The target was a DUF433 domain-containing protein.

Target sequence: MARRSCYAEAVEETMTDQSLLERITAQAEIMDGKPVVRGTRLTVPFLLGLLAHGATVDEILEEYEGLTREDIQACLLFASRSLEQTSFLPSVREAI

Starting antibody Fv, numbered sequentially along each chain: VH: EVQLLESGGDLIQPGGSLRLSCAASGVTLKGRHMSWVRQAPGKGLEWVSIIWKNDQTYYADSVKGRFTISRDNSKNTLYLQMHSLRAEDTAVYYCARGLAPFVLTVWGKGTTVTVSS VL: DIVMTQSPSFLSASVGDRVTITCRASQGNSLLTAWYQQKPGKAPKLLIQAASIRRSGVPSRFSGSGSGTEFTLTISSLQPEDFATYYCQQSYSGLGTFGQGTKVEIK

Predicted structure:
Amino acid sequence: MARRSCYAEAVEETMTDQSLLERITAQAEIMDGKPVVRGTRLTVPFLLGLLAHGATVDEILEEYEGLTREDIQACLLFASRSLEQTSFLPSVREAI
Amino acid sequence: EVQLLESGGDLIQPGGSLRLSCAASGVTLKGRHMSWVRQAPGKGLEWVSIIWKNDQTYYADSVKGRFTISRDNSKNTLYLQMHSLRAEDTAVYYCARGLAPFVLTVWGKGTTVTVSS
Amino acid sequence: DIVMTQSPSFLSASVGDRVTITCRASQGNSLLTAWYQQKPGKAPKLLIQAASIRRSGVPSRFSGSGSGTEFTLTISSLQPEDFATYYCQQSYSGLGTFGQGTKVEIK
Repeated sequence: MARRSCYAEAVEETMTDQSLLERITAQAEIMDGKPVVRGTRLTVPFLLGLLAHGATVDEILEEYEGLTREDIQACLLFASRSLEQTSFLPSVREAI
Repeated sequence: EVQLLESGGDLIQPGGSLRLSCAASGVTLKGRHMSWVRQAPGKGLEWVSIIWKNDQTYYADSVKGRFTISRDNSKNTLYLQMHSLRAEDTAVYYCARGLAPFVLTVWGKGTTVTVSS
Repeated sequence: DIVMTQSPSFLSASVGDRVTITCRASQGNSLLTAWYQQKPGKAPKLLIQAASIRRSGVPSRFSGSGSGTEFTLTISSLQPEDFATYYCQQSYSGLGTFGQGTKVEIK
């Protein structure tokens, strides 16, 4: 009988995340080093901004030929990982 | 290929009413942000109205209370109902599709409305 | 009300020149900005969205930069087919606003 360890399953999930994150690149000569989907000039903030304003994944894929669901998943994962290392506090504003 | 085709433009007297139509092909209008943009002769672009994918509507102040944007998903058609038309409403009216409310990625060829006595 | 100011209103330049058109908005968000090209008798065409994102098929000589309150369109080497009127656009309250346009004439 073979006992599949939790270690092997954790490695598979890490490799899946790594394969998604490999879809995101940042190079100084492309969009001033902003994170983009590999092979494009479409930035992670731009694609996430479309989602934030009500675009569905299917609508984005229809509009930008060559993107995949995994590219959008990669944008979300990249942002999630970036936020893990950043404190965010809501702004407190006073009217003038 | 996504195409938008406007119709219903006409010559009409001040105070009249007119309904513009925009037939879409290559995509359904359901779940999309759709807009009307007009251009008076020799002038710039003016965003007249938008219907968001959730059916919320917004209008330029110049047309509020006189124009109504709507769509019929069963006919895949966007409408602009215009009442109390004025000479300054004379323009080419474009139908346009947005991916989110903030960019117009597909434009129709336009239909001409002329309001004069 | 949002005020959009586009400058210059008219521009005359030679083939090969670098051309810059500026748009200023009283309020704005870079994700909600765009640049359009309109040739005589034609509908406008989207060139640049979100201040700097070029649409597929738009030549690389077109570039955009800036923020939601001040942003620019640059044509790095003007070509004869670039004769057109250019419009900036901002959207932030459910409806968009266009600049008044810049007509580019080629000598």

All structures and binding outcomes described here were predicted from models of the target–binder complex, and none was measured.

## Step 1: heavy R32K

Heavy R32, in CDR-H1, lay against target E59 and formed a salt bridge with target E62. With lysine in its place, the design ranked lower than the starting Fv, which remained the incumbent. The complex could not be modelled with confidence, so no new contacts could be assigned. Lysine keeps the positive charge, but the longer reach and broad guanidinium group of arginine may have suited these helical glutamates better.

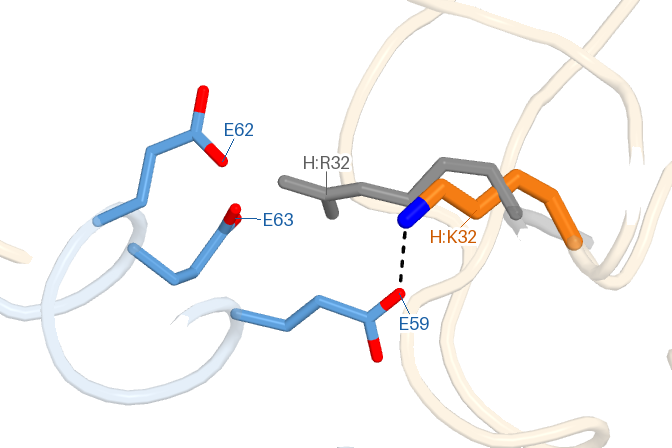
Heavy R32K near target E59, E62 and E63, with the old side chain in gray, the new one in orange and target residues in blue. Only one of the repeated predictions is pictured each time, with dashes for its possible hydrogen bonds; the description keeps to bonds found in a majority of the models.

## Step 2: heavy L29I/H33F/T105H

Heavy L29 and H33, both in CDR-H1, had no persistent contact with the target, whereas heavy T105, in CDR-H3, rested against target E63 and hydrogen-bonded to it. Predicted affinity was lower after the three changes, and they were discarded. No reliable binding geometry emerged. Disturbing the hydrogen bond was one possible cause, but the CDR-H1 changes could equally have altered the shape of their loop.

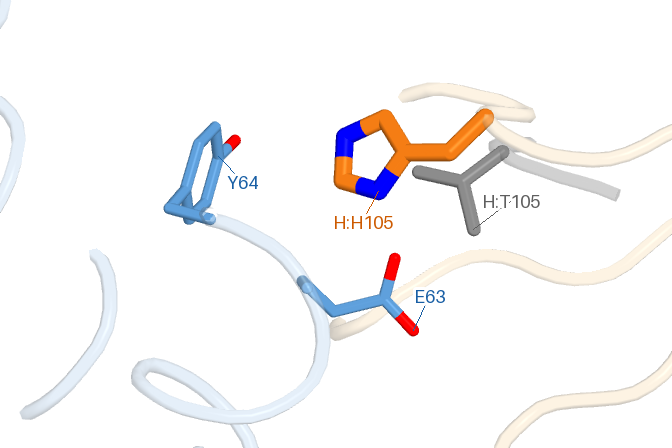
Heavy T105H beside target E63 and Y64.

## Step 3: heavy H33S with light L32M/R55N

This step replaced the non-contacting heavy H33 together with light L32, which grazed target H53 from CDR-L1, and light R55, which formed a salt bridge with target E63 from CDR-L2. The modelled interaction became weaker, leaving the incumbent in place. The placement of the variant on the target was uncertain. Neutral asparagine cannot form a salt bridge, which offered a plausible explanation, although its effect could not be separated from those of the other changes.

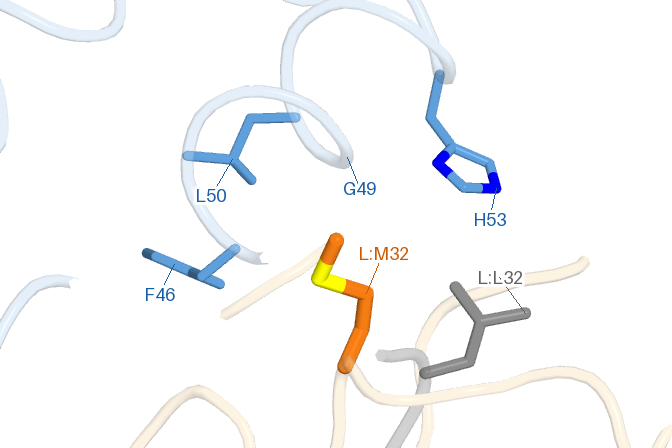
Light L32M with target F46, G49, L50 and H53.

## Step 4: heavy H33F/T105I

Heavy H33, which lacked a stable target contact, again became phenylalanine, while heavy T105, the hydrogen-bond partner of target E63, became isoleucine. The pair ranked lower than the incumbent and was dropped. The model gave no dependable arrangement of the complex. Isoleucine is branched like threonine but has no hydroxyl to offer a carboxylate. However, steps 2 to 4 had all replaced heavy H33, so an indirect structural role for that histidine was also possible.

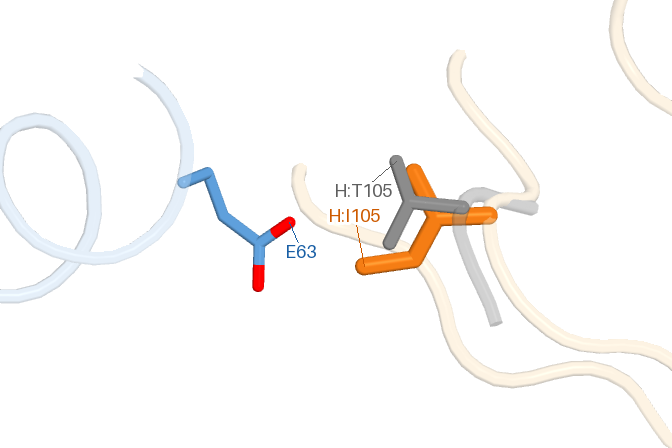
Heavy T105I next to target E63.

## Step 5: heavy L99Y

Heavy L99, in CDR-H3, nestled among target L50, A55, E59, E63 and Y64. Exchanging it for tyrosine lowered the predicted affinity, so leucine stayed. The variant could not be docked convincingly. The original contacts suggested a snug recess, lined by hydrophobic groups and the aliphatic parts of the glutamates, in which a longer, rigid ring with a polar tip would probably have been hard to accommodate.

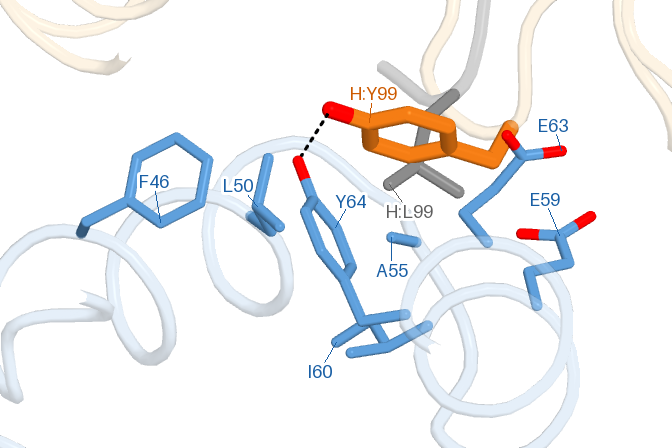
Heavy L99Y among target F46, L50, A55, E59, I60, E63 and Y64.

## Step 6: light A50K

Light A50, in CDR-L2, sat against the ring of target F46. When it was changed to lysine, the modelled interaction weakened and the incumbent was retained. No trustworthy model of the new contacts was obtained. A methyl group allows a close approach to an aromatic ring, and lysine probably brought too much bulk, along with a charge that would be costly to bury.

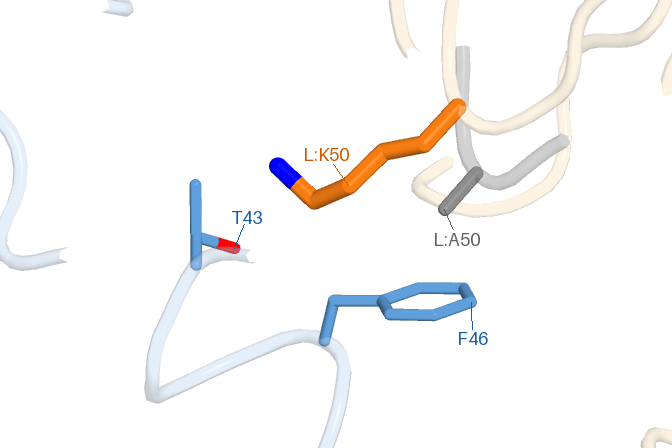
Light A50K near target T43 and F46.

## Step 7: light R55I

Light R55, salt-bridged to target E63, was now replaced on its own, by isoleucine. This design ranked below the incumbent and was set aside, and its mode of binding was unresolved. Because the change was isolated, it showed more directly than step 3 that the position mattered. Neither asparagine nor isoleucine has the length or charge of arginine, so both results were consistent with target E63 favoring a positive partner here.

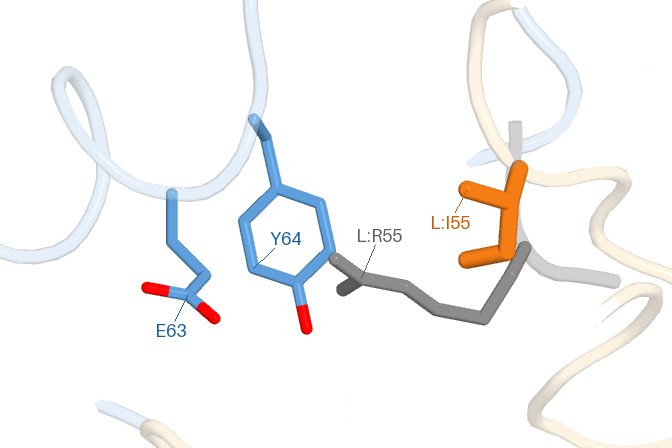
Light R55I beside target E63 and Y64.

## Step 8: light N29D/L31F

Both changes fell in CDR-L1, where light N29 had no lasting target contact and light L31 only brushed target P45, F46 and G49. The modelled interaction became much stronger, and this design became the incumbent.

Light D29 still made no consistent contact, but light F31 lay against target F46, G49, L50 and H53. Glycine leaves an open patch on the face of a helix, and the broad phenyl ring appeared to cover it while reaching the larger side chains around it. This made light L31F the likelier source of the gain, although it was not tested without light N29D.

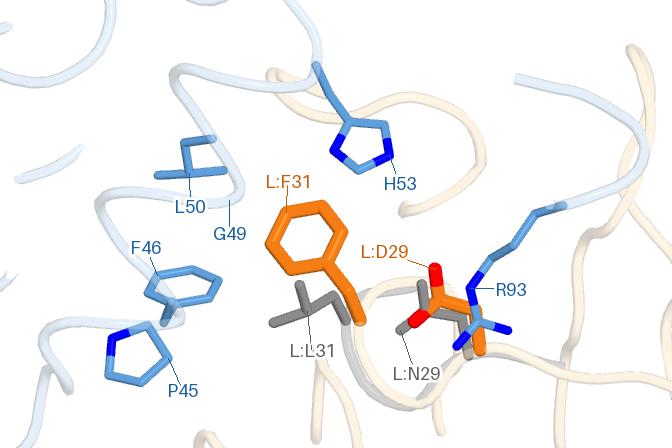
Light N29D/L31F with target P45, F46, G49, L50, H53 and R93.

## Step 9: light Y92L

Light Y92, in CDR-L3, did not engage the target in any sustained way. Substituting leucine left the predicted affinity essentially unchanged, and the incumbent kept its tyrosine. Leucine found no steady partner either, suggesting that this position lay outside the working interface.

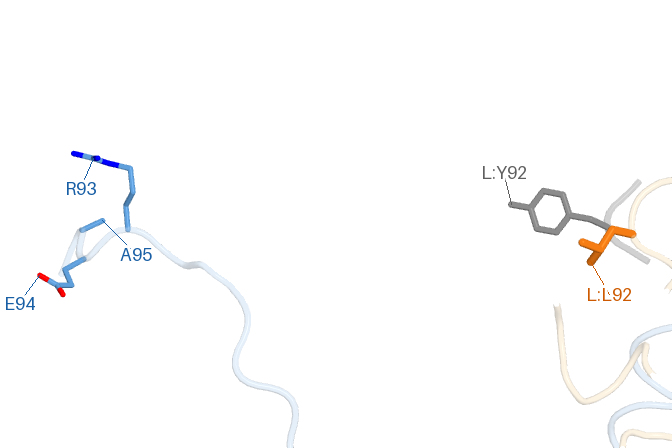
Light Y92L with target R93, E94 and A95.

## Step 10: heavy F102L/L104M with light S52D

In the incumbent, heavy F102 and L104 of CDR-H3 had no stable target contacts, although heavy F102 had touched target H53 in the starting design. Light S52, in CDR-L2, only just reached target M31 and K34. With all three replaced, predicted affinity was higher, and the changes were carried forward together.

The new heavy-chain residues likewise stayed clear of the target. Light D52, however, lay against target M31 and formed a salt bridge with target K34. Pairing a carboxylate with this loop lysine was the most evident explanation, though an indirect contribution from CDR-H3 could not be excluded.

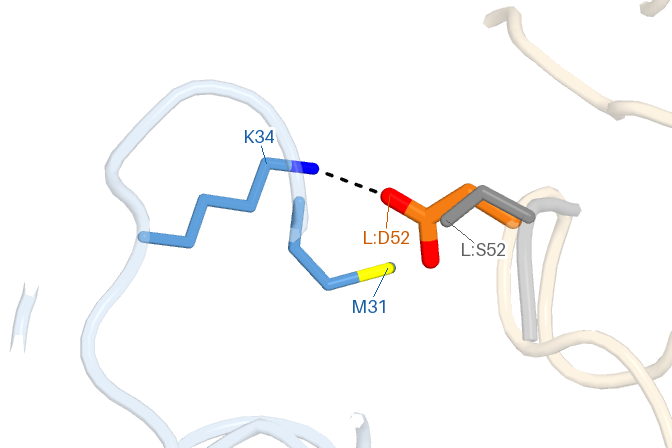
Light S52D beside target M31 and K34.

## Step 11: heavy G31S

Heavy G31, in CDR-H1, made marginal contact with target E59. The serine variant ranked about level with the incumbent and was not adopted. Serine did lie more fully against target E59, but a small added contact without a hydrogen bond apparently counted for little.

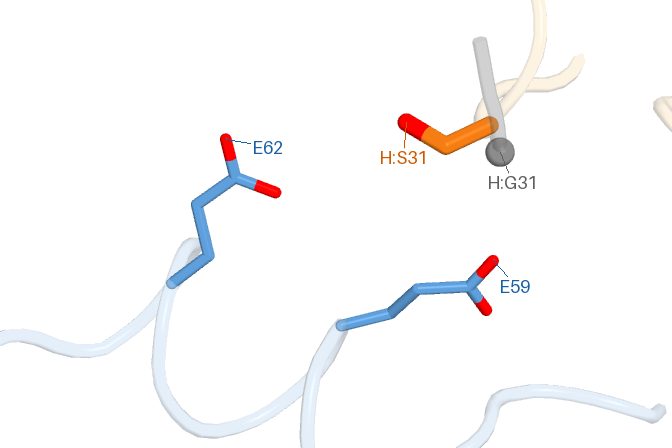
Heavy G31S near target E59 and E62.

## Step 12: heavy K53R

Heavy K53, in CDR-H2, hydrogen-bonded to the backbone of target G54 and formed a salt bridge with target E59. With arginine there, the modelled interaction was about as strong as before, and lysine was retained. Arginine gave up both polar interactions and rested against target T56, while heavy A100 gained a contact with target A55. The new packing may have offset the losses.

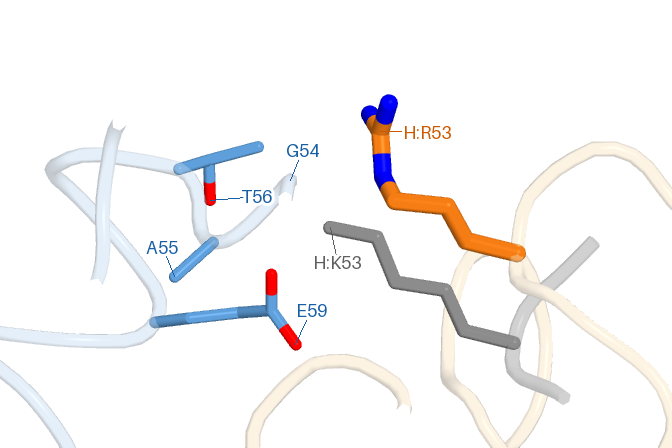
Heavy K53R with target G54, A55, T56 and E59.

## Step 13: heavy P101Y with light L32I

Heavy P101, in CDR-H3, and light L32 each touched target H53 only lightly. Changing them to tyrosine and isoleucine, respectively, gave a lower predicted affinity, and neither change was kept. Heavy Y101 settled against target H53, whereas light I32 lost steady contact with the target. These contacts did not readily explain the decline. Removing proline may have loosened CDR-H3, or the branched isoleucine may have disturbed the neighboring light F31.

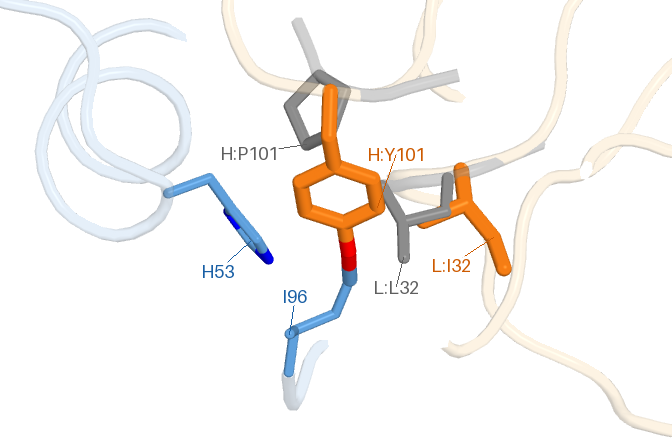
Heavy P101Y and light L32I with target H53 and I96.

## Step 14: heavy T105Y

Heavy T105, still hydrogen-bonded to target E63, was changed alone to tyrosine. The ranking hardly moved, so the incumbent stood. Tyrosine lay along target E63 and Y64 and hydrogen-bonded to the latter, apparently trading one interaction for another of similar value. Neither threonine nor its bond to target E63 was therefore indispensable. The losses in steps 2 and 4 may have reflected heavy H33F, or the failure of histidine and isoleucine to make a comparable exchange.

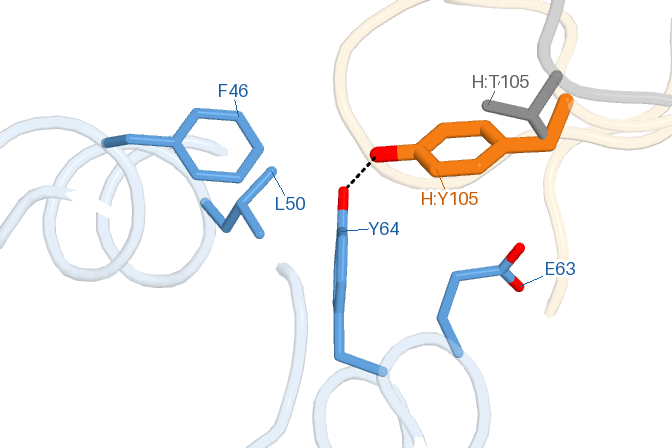
Heavy T105Y with target F46, L50, E63 and Y64.

## Step 15: heavy R97M with light F31Y/R54H

Heavy R97, in CDR-H3, formed a salt bridge with target E63, and light F31 covered target F46, G49, L50 and H53. Light R54, in CDR-L2, lay against the similarly charged target R41. The triple variant ranked far lower than the incumbent and was rejected.

No credible bound arrangement was found. Methionine removed a charge partner of target E63, and tyrosine added a hydroxyl at a largely nonpolar patch. Either could have outweighed any relief of repulsion from light R54H, but the individual effects remained unknown.

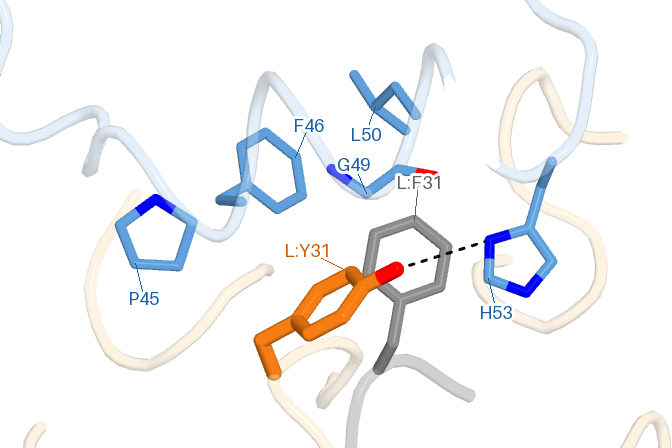
Light F31Y with target P45, F46, G49, L50 and H53.

## Step 16: heavy A100I

Heavy A100, in CDR-H3, made only a glancing contact with target L50. Isoleucine at this position strengthened the modelled interaction, and the variant became the incumbent. The larger side chain pressed against target L50 and H53, probably filling space that alanine had left open and extending the hydrophobic contact made by heavy L99 and light F31.

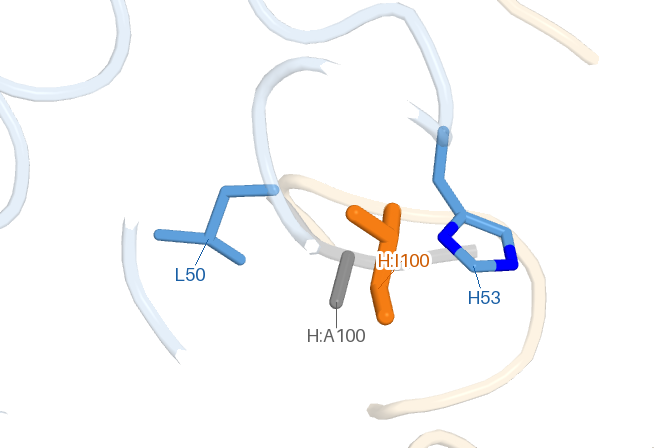
Heavy A100I beside target L50 and H53.

## The resulting design and the preferences of the target

The best design overall was that of step 16, which combined heavy A100I/F102L/L104M with light N29D/L31F/S52D. It ranked far higher than the starting Fv, and its interface was predicted with confidence.

Final sequences: VH: EVQLLESGGDLIQPGGSLRLSCAASGVTLKGRHMSWVRQAPGKGLEWVSIIWKNDQTYYADSVKGRFTISRDNSKNTLYLQMHSLRAEDTAVYYCARGLIPLVMTVWGKGTTVTVSS VL: DIVMTQSPSFLSASVGDRVTITCRASQGDSFLTAWYQQKPGKAPKLLIQAADIRRSGVPSRFSGSGSGTEFTLTISSLQPEDFATYYCQQSYSGLGTFGQGTKVEIK

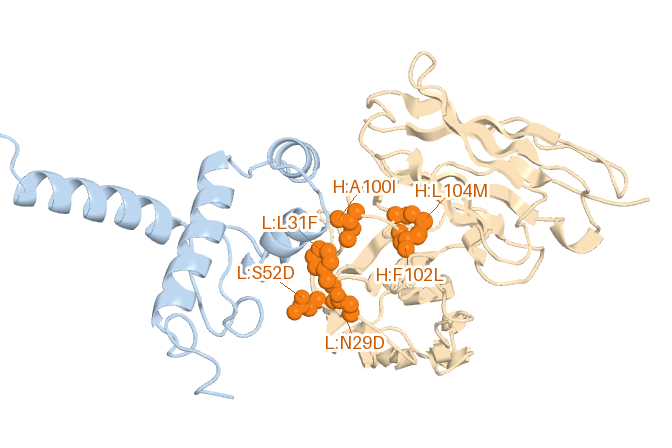
The whole final complex, with the target in pale blue, the binder in pale orange and side chains that differ from the start as orange spheres.

The predictions favored close-fitting hydrophobic side chains over the helical face formed by target F46, G49, L50 and H53. These were phenylalanine at light 31, isoleucine at heavy 100, leucine at heavy 99 and a small alanine at light 50. Light Q49 and I53 also contacted target F46, though neither was varied.

Around this core, the models favored complementary charges: arginine at heavy 32 for target E62, arginine at light 55 for target E63, and probably aspartate at light 52 for target K34. Heavy 53 accepted lysine or arginine, and heavy 105 accepted threonine or tyrosine, each of which could form a hydrogen bond.

The predictions argued against enlarging residues that already fitted closely, as at heavy 99 and light 50, and against shortening heavy R32 or removing the charge of light R55. Replacing heavy H33, P101 or R97 also warranted caution, although these were only tested in combination with other changes. Added bulk appeared most useful where a residue fell just short of the target's hydrophobic face.